A binder for this site on an archaeal thioredoxin had to satisfy two kinds of chemistry at once. Aromatic and aliphatic side chains on the target's helices invited burial, but they lay among acids and amides that give up water reluctantly unless offered another hydrogen bond. The binder was a nanobody, and each variant was made from the best design so far, the current lead, and compared with it. All structures and outcomes described here were predicted by a model, and none was measured.

Target sequence: MEITDRTFEQEVLQSDVPVFVDFWASWCLPCKVIEEILGELEEEFDGQVKICKMNVDRNRFTAQQYDIFGLPTYIIFRNGSPIFRDMAAKSKKEFREIIEKYCL

Starting nanobody: QVQLVESGGGLVQAGGSLRLSCAASGIIASMTIMAWYRQDPGKQRALVARIYLFGGTTYDDSVKGRFTISRDNAKNTVHLQMNSLKPEDTAVYYCNAVVFSELKIYWGQGTQVTVSS

Here is the predicted structure of the unmutated complex.
């Protein structure tokens, strides 16, 4: 699900389930592969985690508030708070383990 | 327009306590993220404590266990309970609020905290 500065509070901070936010931009070569991996994982977890993506060039307000300095960057939100943050490309297995640890 | 107004600063002896308060003036949307920053002369403002919409908090390592941030969403206020104060805590303290519904950041004018030995 793509989100913006205008929808971030509703879709991420006020979500009833944990939200995995994938920060991306068009100049981020690995971001497309990661987006595909996260889409597959969202189906595997069947609504237990919400996967969102946010373009940092189009949504600078949110990117600044969470100090997005490099891509890819991932932040997991639970109950309106960031509880996990990491960078760099990861395998599907690594993302699954992260989601299981922080979202379940 | 929203303005943030700090209070509770002042002069205190080392080992003492202060409670900083920050209130928003005017009619505003809910403050999404509230924080306290400090500024030393010639330096940029540095985060001291942050509190998220539903009560999650983060603290600078130098204040963990001594300072507690809290918020009252009904009154749009944030507080910083400062215990076991040290001379190193001397700075101007600023209230900060992020309001996502407005896509705006508000700053207070600052309150001086001075801790004497």
């Amino acid at each position: 699900m793509e989100i913006t500065d205008r929808t971030f509070e509703q879709e991420v901070l006020q979500s009833d389930v944990p939200v995995f936010v994938d920060f991306w931009a068009s100049w981020c070569l690995p971001c497309k592969v990661i987006e595909e991996i996260l889409g597959e994982l969202e189906e595997e977890f069947d609504g237990q985690v919400k996967i969102c993506k946010m373009n940092v060039d189009r949504n600078r307000f949110t990117a600044q508030q969470y100090d997005i300095f490099g891509l890819p960057t991932y932040i997991i939100f639970r109950n309106g708070s960031p509880i996990f943050r990491d960078m760099a490309a990861k395998s599907k297995k690594e993302f699954r383990e992260i989601i299981e640890k922080y979202c379940l | 327009q929203v303005q943030l107004v700090e209070s509770g600063g002042g002069l205190v002896q080392a080992g003492g306590s202060l409670r900083l308060s920050c209130a928003a003036s005017g009619i505003i949307a809910s403050m999404t993220i509230m924080a306290w920053y400090r500024q030393d002369p010639g330096k940029q403002r540095a985060l001291v404590a942050r509190i998220y919409l539903f009560g999650g908090t983060t603290y600078d390592d130098s204040v963990k266990g001594r300072f507690t941030i809290s918020r009252d969403n009904a009154k749009n206020t944030v507080h910083l309970q400062m215990n076991s104060l040290k001379p190193e805590d001397t700075a101007v303290y600023y209230c900060n609020a992020v309001v996502f519904s407005e896509l705006k950041i508000y700053w207070g004018q600052g309150t001086q905290v001075t801790v004497s030995s």

Residues are numbered sequentially along each chain, not by an antibody scheme.

The first variant carried p.Tyr52Ile in CDR2 and p.Phe100Ile in CDR3. The binder's Tyr52 had rested on a target strand at Ser81 and Pro82, and its Phe100 on a helical patch made of Phe8, Glu9, Leu13, Phe61 and Thr62. The variant was far inferior by the score, and no reliable pose emerged. Exchanging two broad rings for short, branched side chains probably left gaps, though neither replacement could be blamed alone.

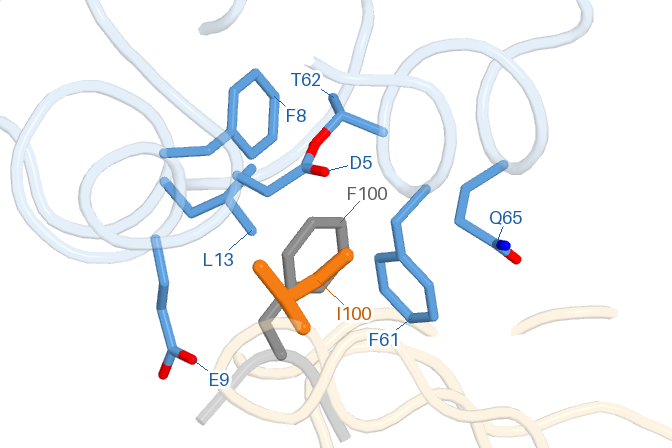
The p.Phe100Ile site, overlaid on the earlier pose near target Phe8, Leu13 and Phe61, with the old side chain gray, the new one orange and target residues blue. Each close-up shows one of several predicted models, with close polar atoms joined by dashes; the text goes by what most predictions agree on, which may be fewer bonds.

Next came p.Ile33His in CDR1, where isoleucine had grazed the target's Tyr66, and p.Val98Ile in CDR3, where valine had lain against its Phe61 and Gln65. The pair underperformed in silico. His33 met the target's Leu13 and hydrogen-bonded to Tyr66, while Ile98 kept the valine's partners. The contacts did not explain the setback, although partly burying a polar ring may have cost more than its bond repaid.

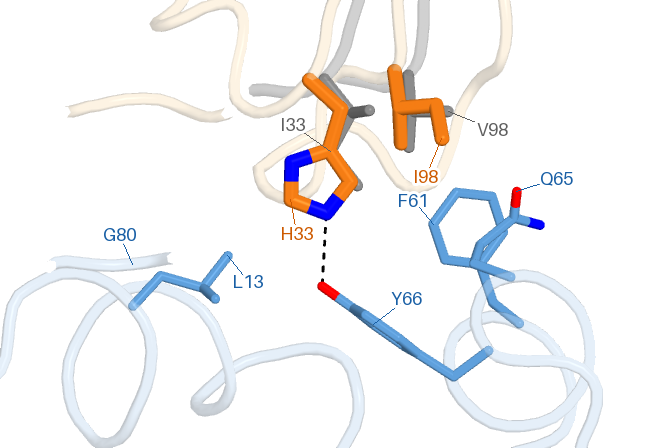
The p.Val98Ile and p.Ile33His sites with target Leu13, Phe61, Gln65 and Tyr66.

The third variant combined p.Ser30Asn, p.Phe100Trp and p.Ile105Asp. In the binder, Ser30 of CDR1 had no lasting contact, Phe100 covered the helical patch, and Ile105 of CDR3 leaned on the target's Phe61 and Gln65. The result was inferior by the score. Trp100 extended to the target's Gln65 and Tyr66 and hydrogen-bonded to the Asp5 backbone, but Asn30 found no partner, Asp105 made only faint contact, and the binder's Phe54 left the target's Gln14. The lost packing may have outweighed the larger ring's gains.

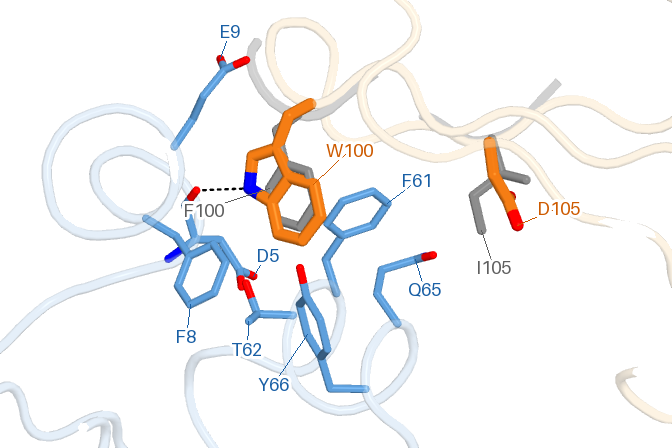
The p.Phe100Trp and p.Ile105Asp sites with target Asp5, Phe61, Gln65 and Tyr66.

Two CDR2 replacements, p.Leu53Met and p.Phe54Pro, were then joined to p.Phe100Leu. Leu53 had brushed the target's Glu9 and Gln14, Phe54 had lain on its Gln14 and Asn79, and Phe100 on the helical patch. This variant underperformed badly in silico and could not be placed with confidence. Proline may have distorted CDR2, and leucine offered less surface than the ring it replaced.

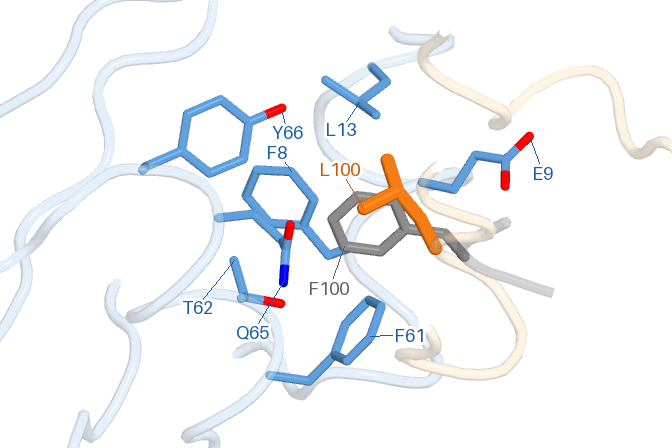
The p.Phe100Leu site, overlaid on the earlier pose near target Phe8, Leu13 and Phe61.

The fifth variant introduced p.Gly56His in CDR2, with p.Leu103Ile and p.Lys104Ser in CDR3. Gly56 and Lys104 had only skimmed the target's Ser81 and Phe61, respectively, whereas Leu103 had nestled against its Asp5, Arg6 and Phe61. The combination proved far inferior by the score, with no dependable pose. Glycine permits backbone angles that other residues resist, so its loss could have strained the loop, but the cause remained open.

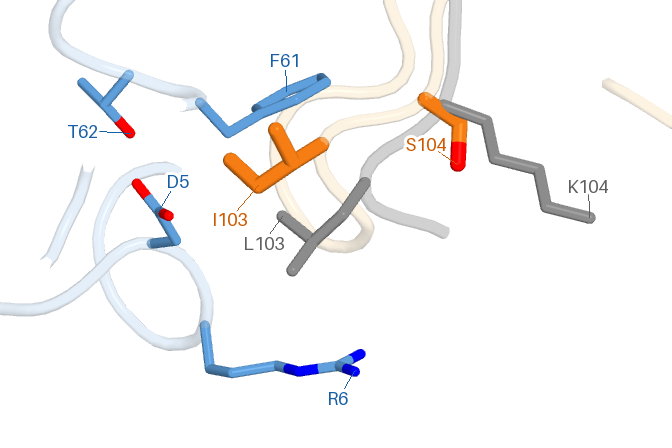
The p.Leu103Ile and p.Lys104Ser sites, overlaid on the earlier pose near target Asp5, Arg6 and Phe61.

With p.Tyr52Asn and p.Leu103Val, two side chains shrank: the ring on the target's Ser81 and Pro82, and the leucine against its Asp5, Arg6 and Phe61. In silico, the variant underperformed by a wide margin, and its placement was uncertain. Aromatic rings stack well on proline, an interaction that asparagine would be unlikely to reproduce, and valine had less reach than leucine.

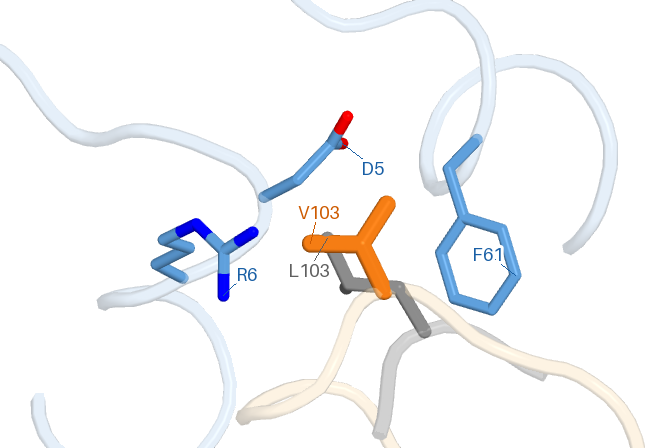
The p.Leu103Val site with target Asp5, Arg6 and Phe61.

The seventh variant brought together p.Leu53Ile, p.Phe100Tyr and p.Leu103Tyr. The old residues had touched, in order, the target's Glu9 and Gln14 lightly, its helical patch, and its Asp5, Arg6 and Phe61. By the score it was far inferior, and the model settled on no credible complex. The two tyrosines may have crowded each other around the target's Phe61, or their hydroxyls may have lacked partners.

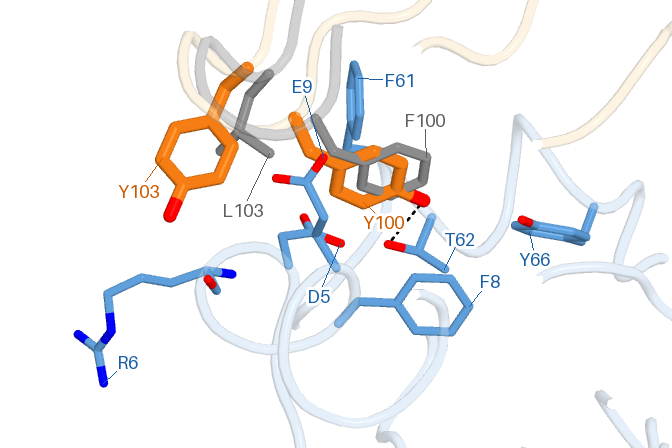
The p.Phe100Tyr and p.Leu103Tyr sites with target Arg6, Phe8 and Phe61.

Amides were then placed in CDR1 and CDR2 by p.Thr32Asn and p.Phe54Asn. Thr32 had hydrogen-bonded to the target's Glu9, and Phe54 had covered its Gln14 and Asn79. The variant was about level by the score, so the starting design remained the current lead. Asn32 kept the Glu9 bond and added the target's Leu13, while Asn54 bonded to the Asn79 backbone. The binder's Arg50 gained a salt bridge to the target's Asp67, and Phe100 traded Glu9 for Tyr66. Polar contacts apparently could stand in for the ring at position 54.

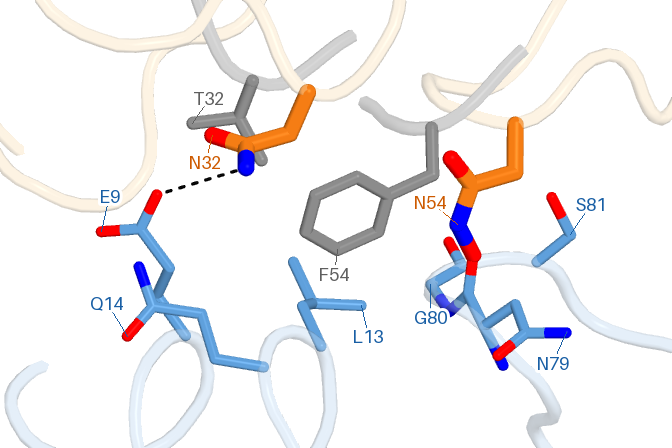
The p.Phe54Asn and p.Thr32Asn sites with target Glu9, Leu13, Gln14 and Asn79.

The ninth variant carried p.Phe54Arg, p.Phe100Trp and p.Lys104Thr. The two phenylalanines had sat on the target's Gln14 and Asn79 and on its helical patch, respectively, while Lys104 had grazed its Phe61. This design was superior by the score and became the current lead with all three replacements.

Arg54 stayed against the target's Asn79, hydrogen-bonded to the backbone of Gln14 and Ser15, and formed a salt bridge with Asp16. Trp100 spread onto the target's Gln65 and Tyr66 and bonded to Thr62. Thr104 remained marginal, and the binder's Leu53 settled against the target's Leu13 and Gln14. A cation seemed well suited to a loop offering carbonyls and an acid. Tryptophan had also appeared in the inferior third variant, so any benefit from it presumably depended on its companions.

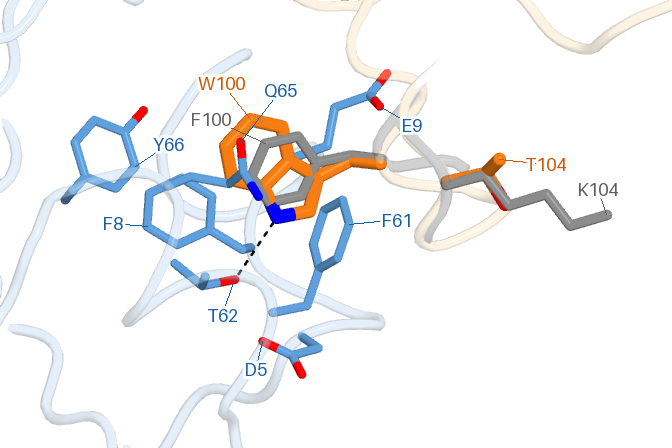
The p.Phe100Trp and p.Lys104Thr sites with target Phe61, Thr62, Gln65 and Tyr66.

That lead next received p.Leu53Ser and p.Trp100Ile. Leu53 had been in contact with the target's Glu9, Leu13 and Gln14, and Trp100 had spanned the helical patch while bonding to Thr62. The variant underperformed severely in silico, yielding no trustworthy pose. Both replacements removed nonpolar surface from around the target's Leu13, and isoleucine could not supply the indole's hydrogen bond.

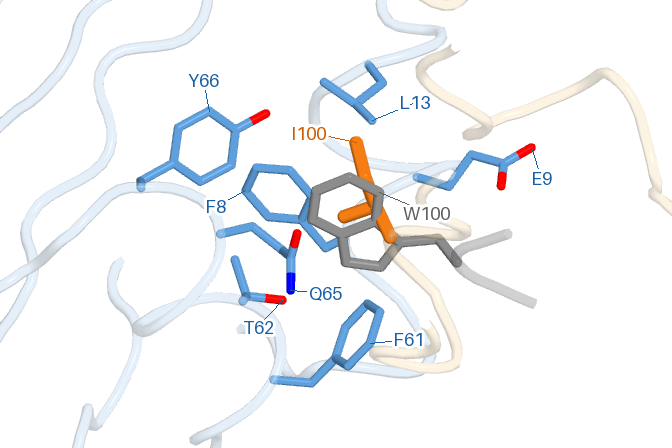
The p.Trp100Ile site, overlaid on the earlier pose near target Leu13, Phe61 and Thr62.

In the eleventh variant, p.Ile33Val trimmed a side chain that had just reached the target's Tyr66, and p.Tyr52Lys replaced the ring on its Ser81 and Pro82. The outcome was far inferior by the score, without a convincing pose. Lysine was the likelier culprit, since it put a flexible, charged chain where a flat surface had been.

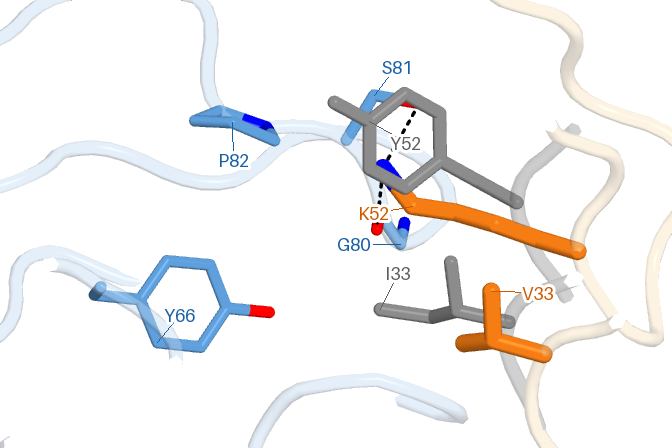
The p.Tyr52Lys and p.Ile33Val sites with target Tyr66, Ser81 and Pro82.

The same p.Tyr52Lys, at the target's Ser81 and Pro82, was then paired with p.Ile105Val, where isoleucine had rested on the target's Phe61 and Gln65. This pairing also underperformed heavily in silico and gave no reliable complex. Two similar results with different, conservative companions strengthened the suspicion that losing Tyr52 was responsible.

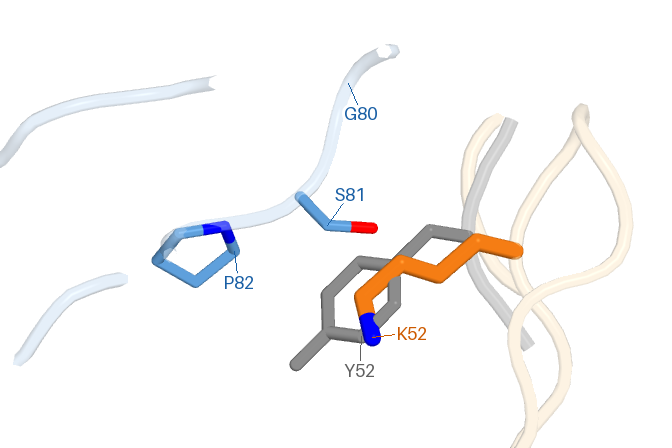
The p.Tyr52Lys site with target Gly80, Ser81 and Pro82.

The thirteenth variant combined p.Tyr52Val, p.Leu103Ile and p.Thr104Met. Tyr52 had lain on the target's Ser81 and Pro82, Leu103 on its Asp5, Arg6 and Phe61, and Thr104 at the fringe of Phe61. It was far inferior by the score. Ile103 kept all the leucine's partners and Met104 stayed peripheral, but Val52 only skimmed the target's Asn79, Gly80 and Ser81. The binder's Leu53 also lost the target's Leu13, and Val98 lost Gln65. The missing ring probably loosened the wider interface.

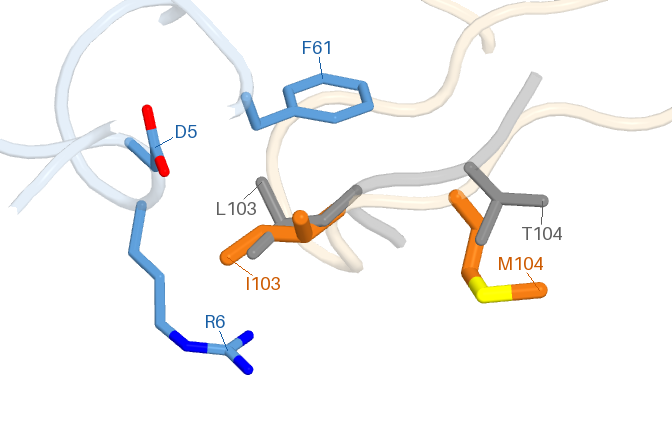
The p.Leu103Ile and p.Thr104Met sites with target Asp5, Arg6 and Phe61.

Then came p.Ser30Asn, p.Thr32Asn and p.Ile105Asp. Ser30 had lacked a steady partner, Thr32 had touched and hydrogen-bonded to the target's Glu9, and Ile105 had leaned on its Phe61 and Gln65. The variant outperformed the current lead in silico and took its place, with all three carried forward.

Both asparagines bonded to the target's Glu9, and Asn32 also met Leu13. Asp105 kept only a glancing contact with the target's Phe61, the binder's Leu53 slipped off Leu13 and Gln14, and Arg54 lost its salt bridge. Two amide donors around one carboxylate plausibly outweighed those losses. Each replacement had appeared earlier without an improvement, which suggested that the combination mattered.

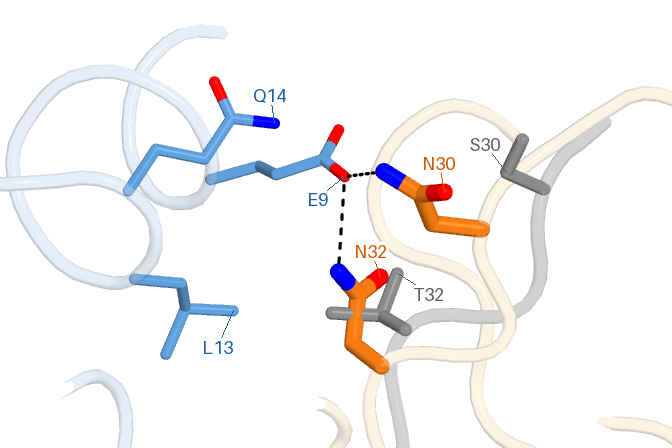
The p.Thr32Asn and p.Ser30Asn sites with target Glu9, Leu13 and Gln14.

The fifteenth variant changed two CDR1 residues that had no persistent target contact, through p.Ile28Thr and p.Met31Ile. It was superior by the score, and both replacements passed into the current lead. Neither new residue engaged the target, so direct contacts offered no explanation, though the loop's shape may have been steadied. In this design the binder's Arg54 again formed its salt bridge with the target's Asp16.

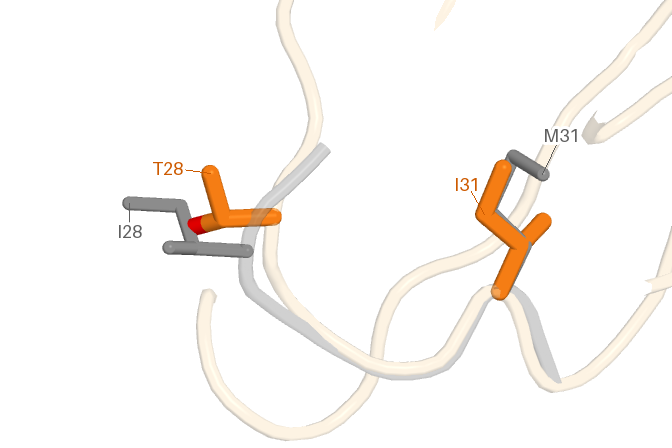
The p.Ile28Thr and p.Met31Ile sites, with no target residue near enough to be drawn.

The next combination was p.Asn30Trp, p.Arg54Tyr and p.Leu103Lys. Asn30 had bonded to the target's Glu9, Arg54 had engaged its Gln14, Ser15, Asp16 and Asn79, and Leu103 had fitted against its Asp5, Arg6 and Phe61. The variant underperformed sharply in silico, and no pose was well supported. An amide donor and a salt bridge were removed together, and lysine may have been unwelcome beside the target's Arg6.

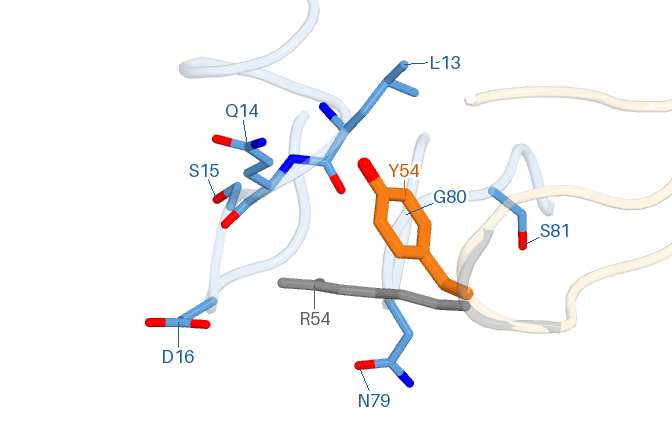
The p.Arg54Tyr site, overlaid on the earlier pose near target Gln14, Ser15, Asp16 and Asn79.

In the seventeenth variant, p.Asn30Ser reverted a hydrogen-bond partner of the target's Glu9, and p.Thr104Pro altered a residue that had grazed its Phe61. The design was far inferior by the score. The nanobody adopted a different pose, with Ser30 unengaged and Pro104 against the target's Ile83. Earlier leads had held their pose with serine at position 30, so a proline-induced change in CDR3 was the likelier cause.

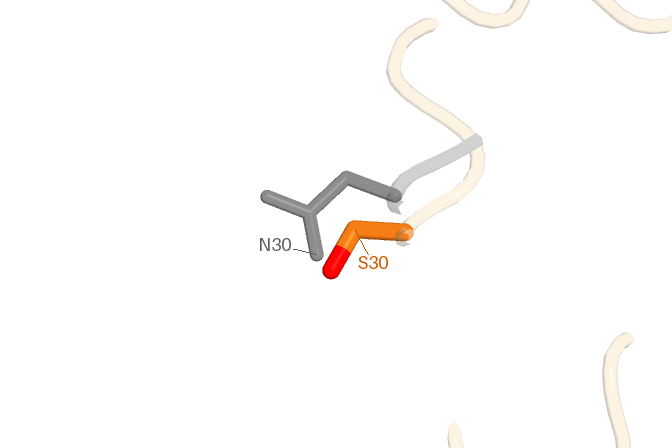
The p.Asn30Ser site, with the old binder overlaid on the new pose and no target residue near enough to be drawn.

Another variant paired p.Arg54His with p.Trp100Gln. Arg54 had reached from the target's Asn79 to its Gln14, Ser15 and Asp16, and Trp100 had covered the helical patch and bonded to Thr62. The pair underperformed in silico. His54 retained only the target's Asn79. Gln100 bonded to the target's Thr62 and Asp5 backbone and touched Phe8, Glu9 and Phe61, but gave up Leu13, Gln65 and Tyr66. Among other shifts, the binder's Arg50 gained a salt bridge to the target's Asp67, while it and Tyr52 each lost a hydrogen bond. The new polar contacts apparently did not repay the lost reach and buried surface.

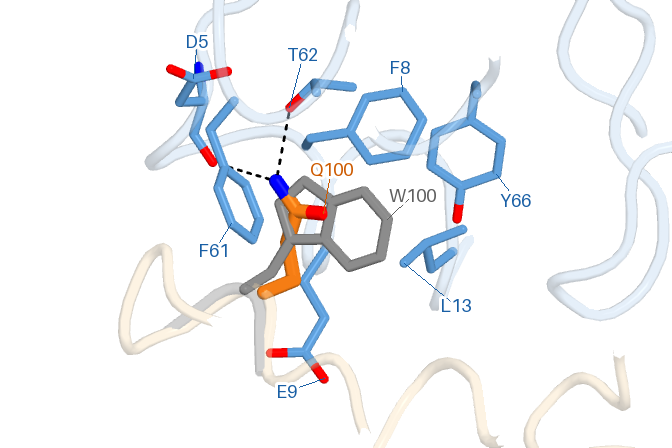
The p.Trp100Gln site with target Asp5, Phe8, Phe61 and Thr62.

The best design overall was the fifteenth variant, which was far superior to the start by the score and had a confidently predicted interface. It carried p.Ile28Thr, p.Ser30Asn, p.Met31Ile, p.Thr32Asn, p.Phe54Arg, p.Phe100Trp, p.Lys104Thr and p.Ile105Asp.

Its sequence: QVQLVESGGGLVQAGGSLRLSCAASGITANINIMAWYRQDPGKQRALVARIYLRGGTTYDDSVKGRFTISRDNAKNTVHLQMNSLKPEDTAVYYCNAVVWSELTDYWGQGTQVTVSS

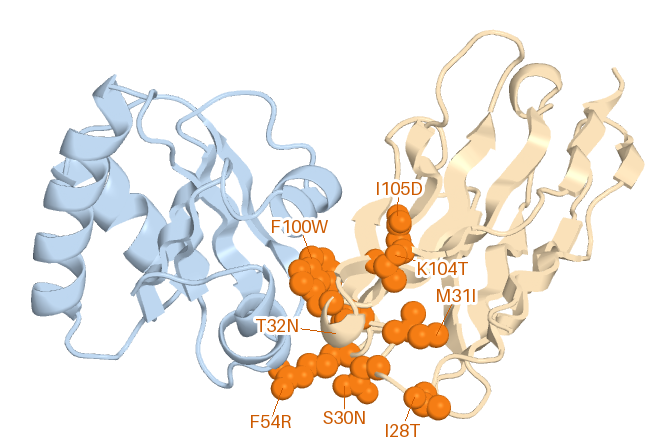
The whole final complex, with the target pale blue, the binder pale orange and side chains that differ from the start as orange spheres.

For this target, the predictions favored a nonpolar core with polar partners around it. In CDR3, Trp100 covered the target's Phe8, Leu13, Phe61 and Tyr66 and bonded to Thr62, while the aliphatic Val98 and Leu103 flanked Phe61. In CDR2, Tyr52 lay on the target's Ser81 and Pro82 and bonded to Tyr66, Arg50 bonded to the Gln65 backbone, and a long cation at position 54 suited the loop containing Asp16. In CDR1, amides at positions 30 and 32 served the target's Glu9.

The predictions disfavored every variant that replaced Tyr52 or Leu103, put a smaller side chain than phenylalanine at position 100, or introduced proline into CDR2 or CDR3. Since no replacement was tested alone, these preferences were best supported as combinations.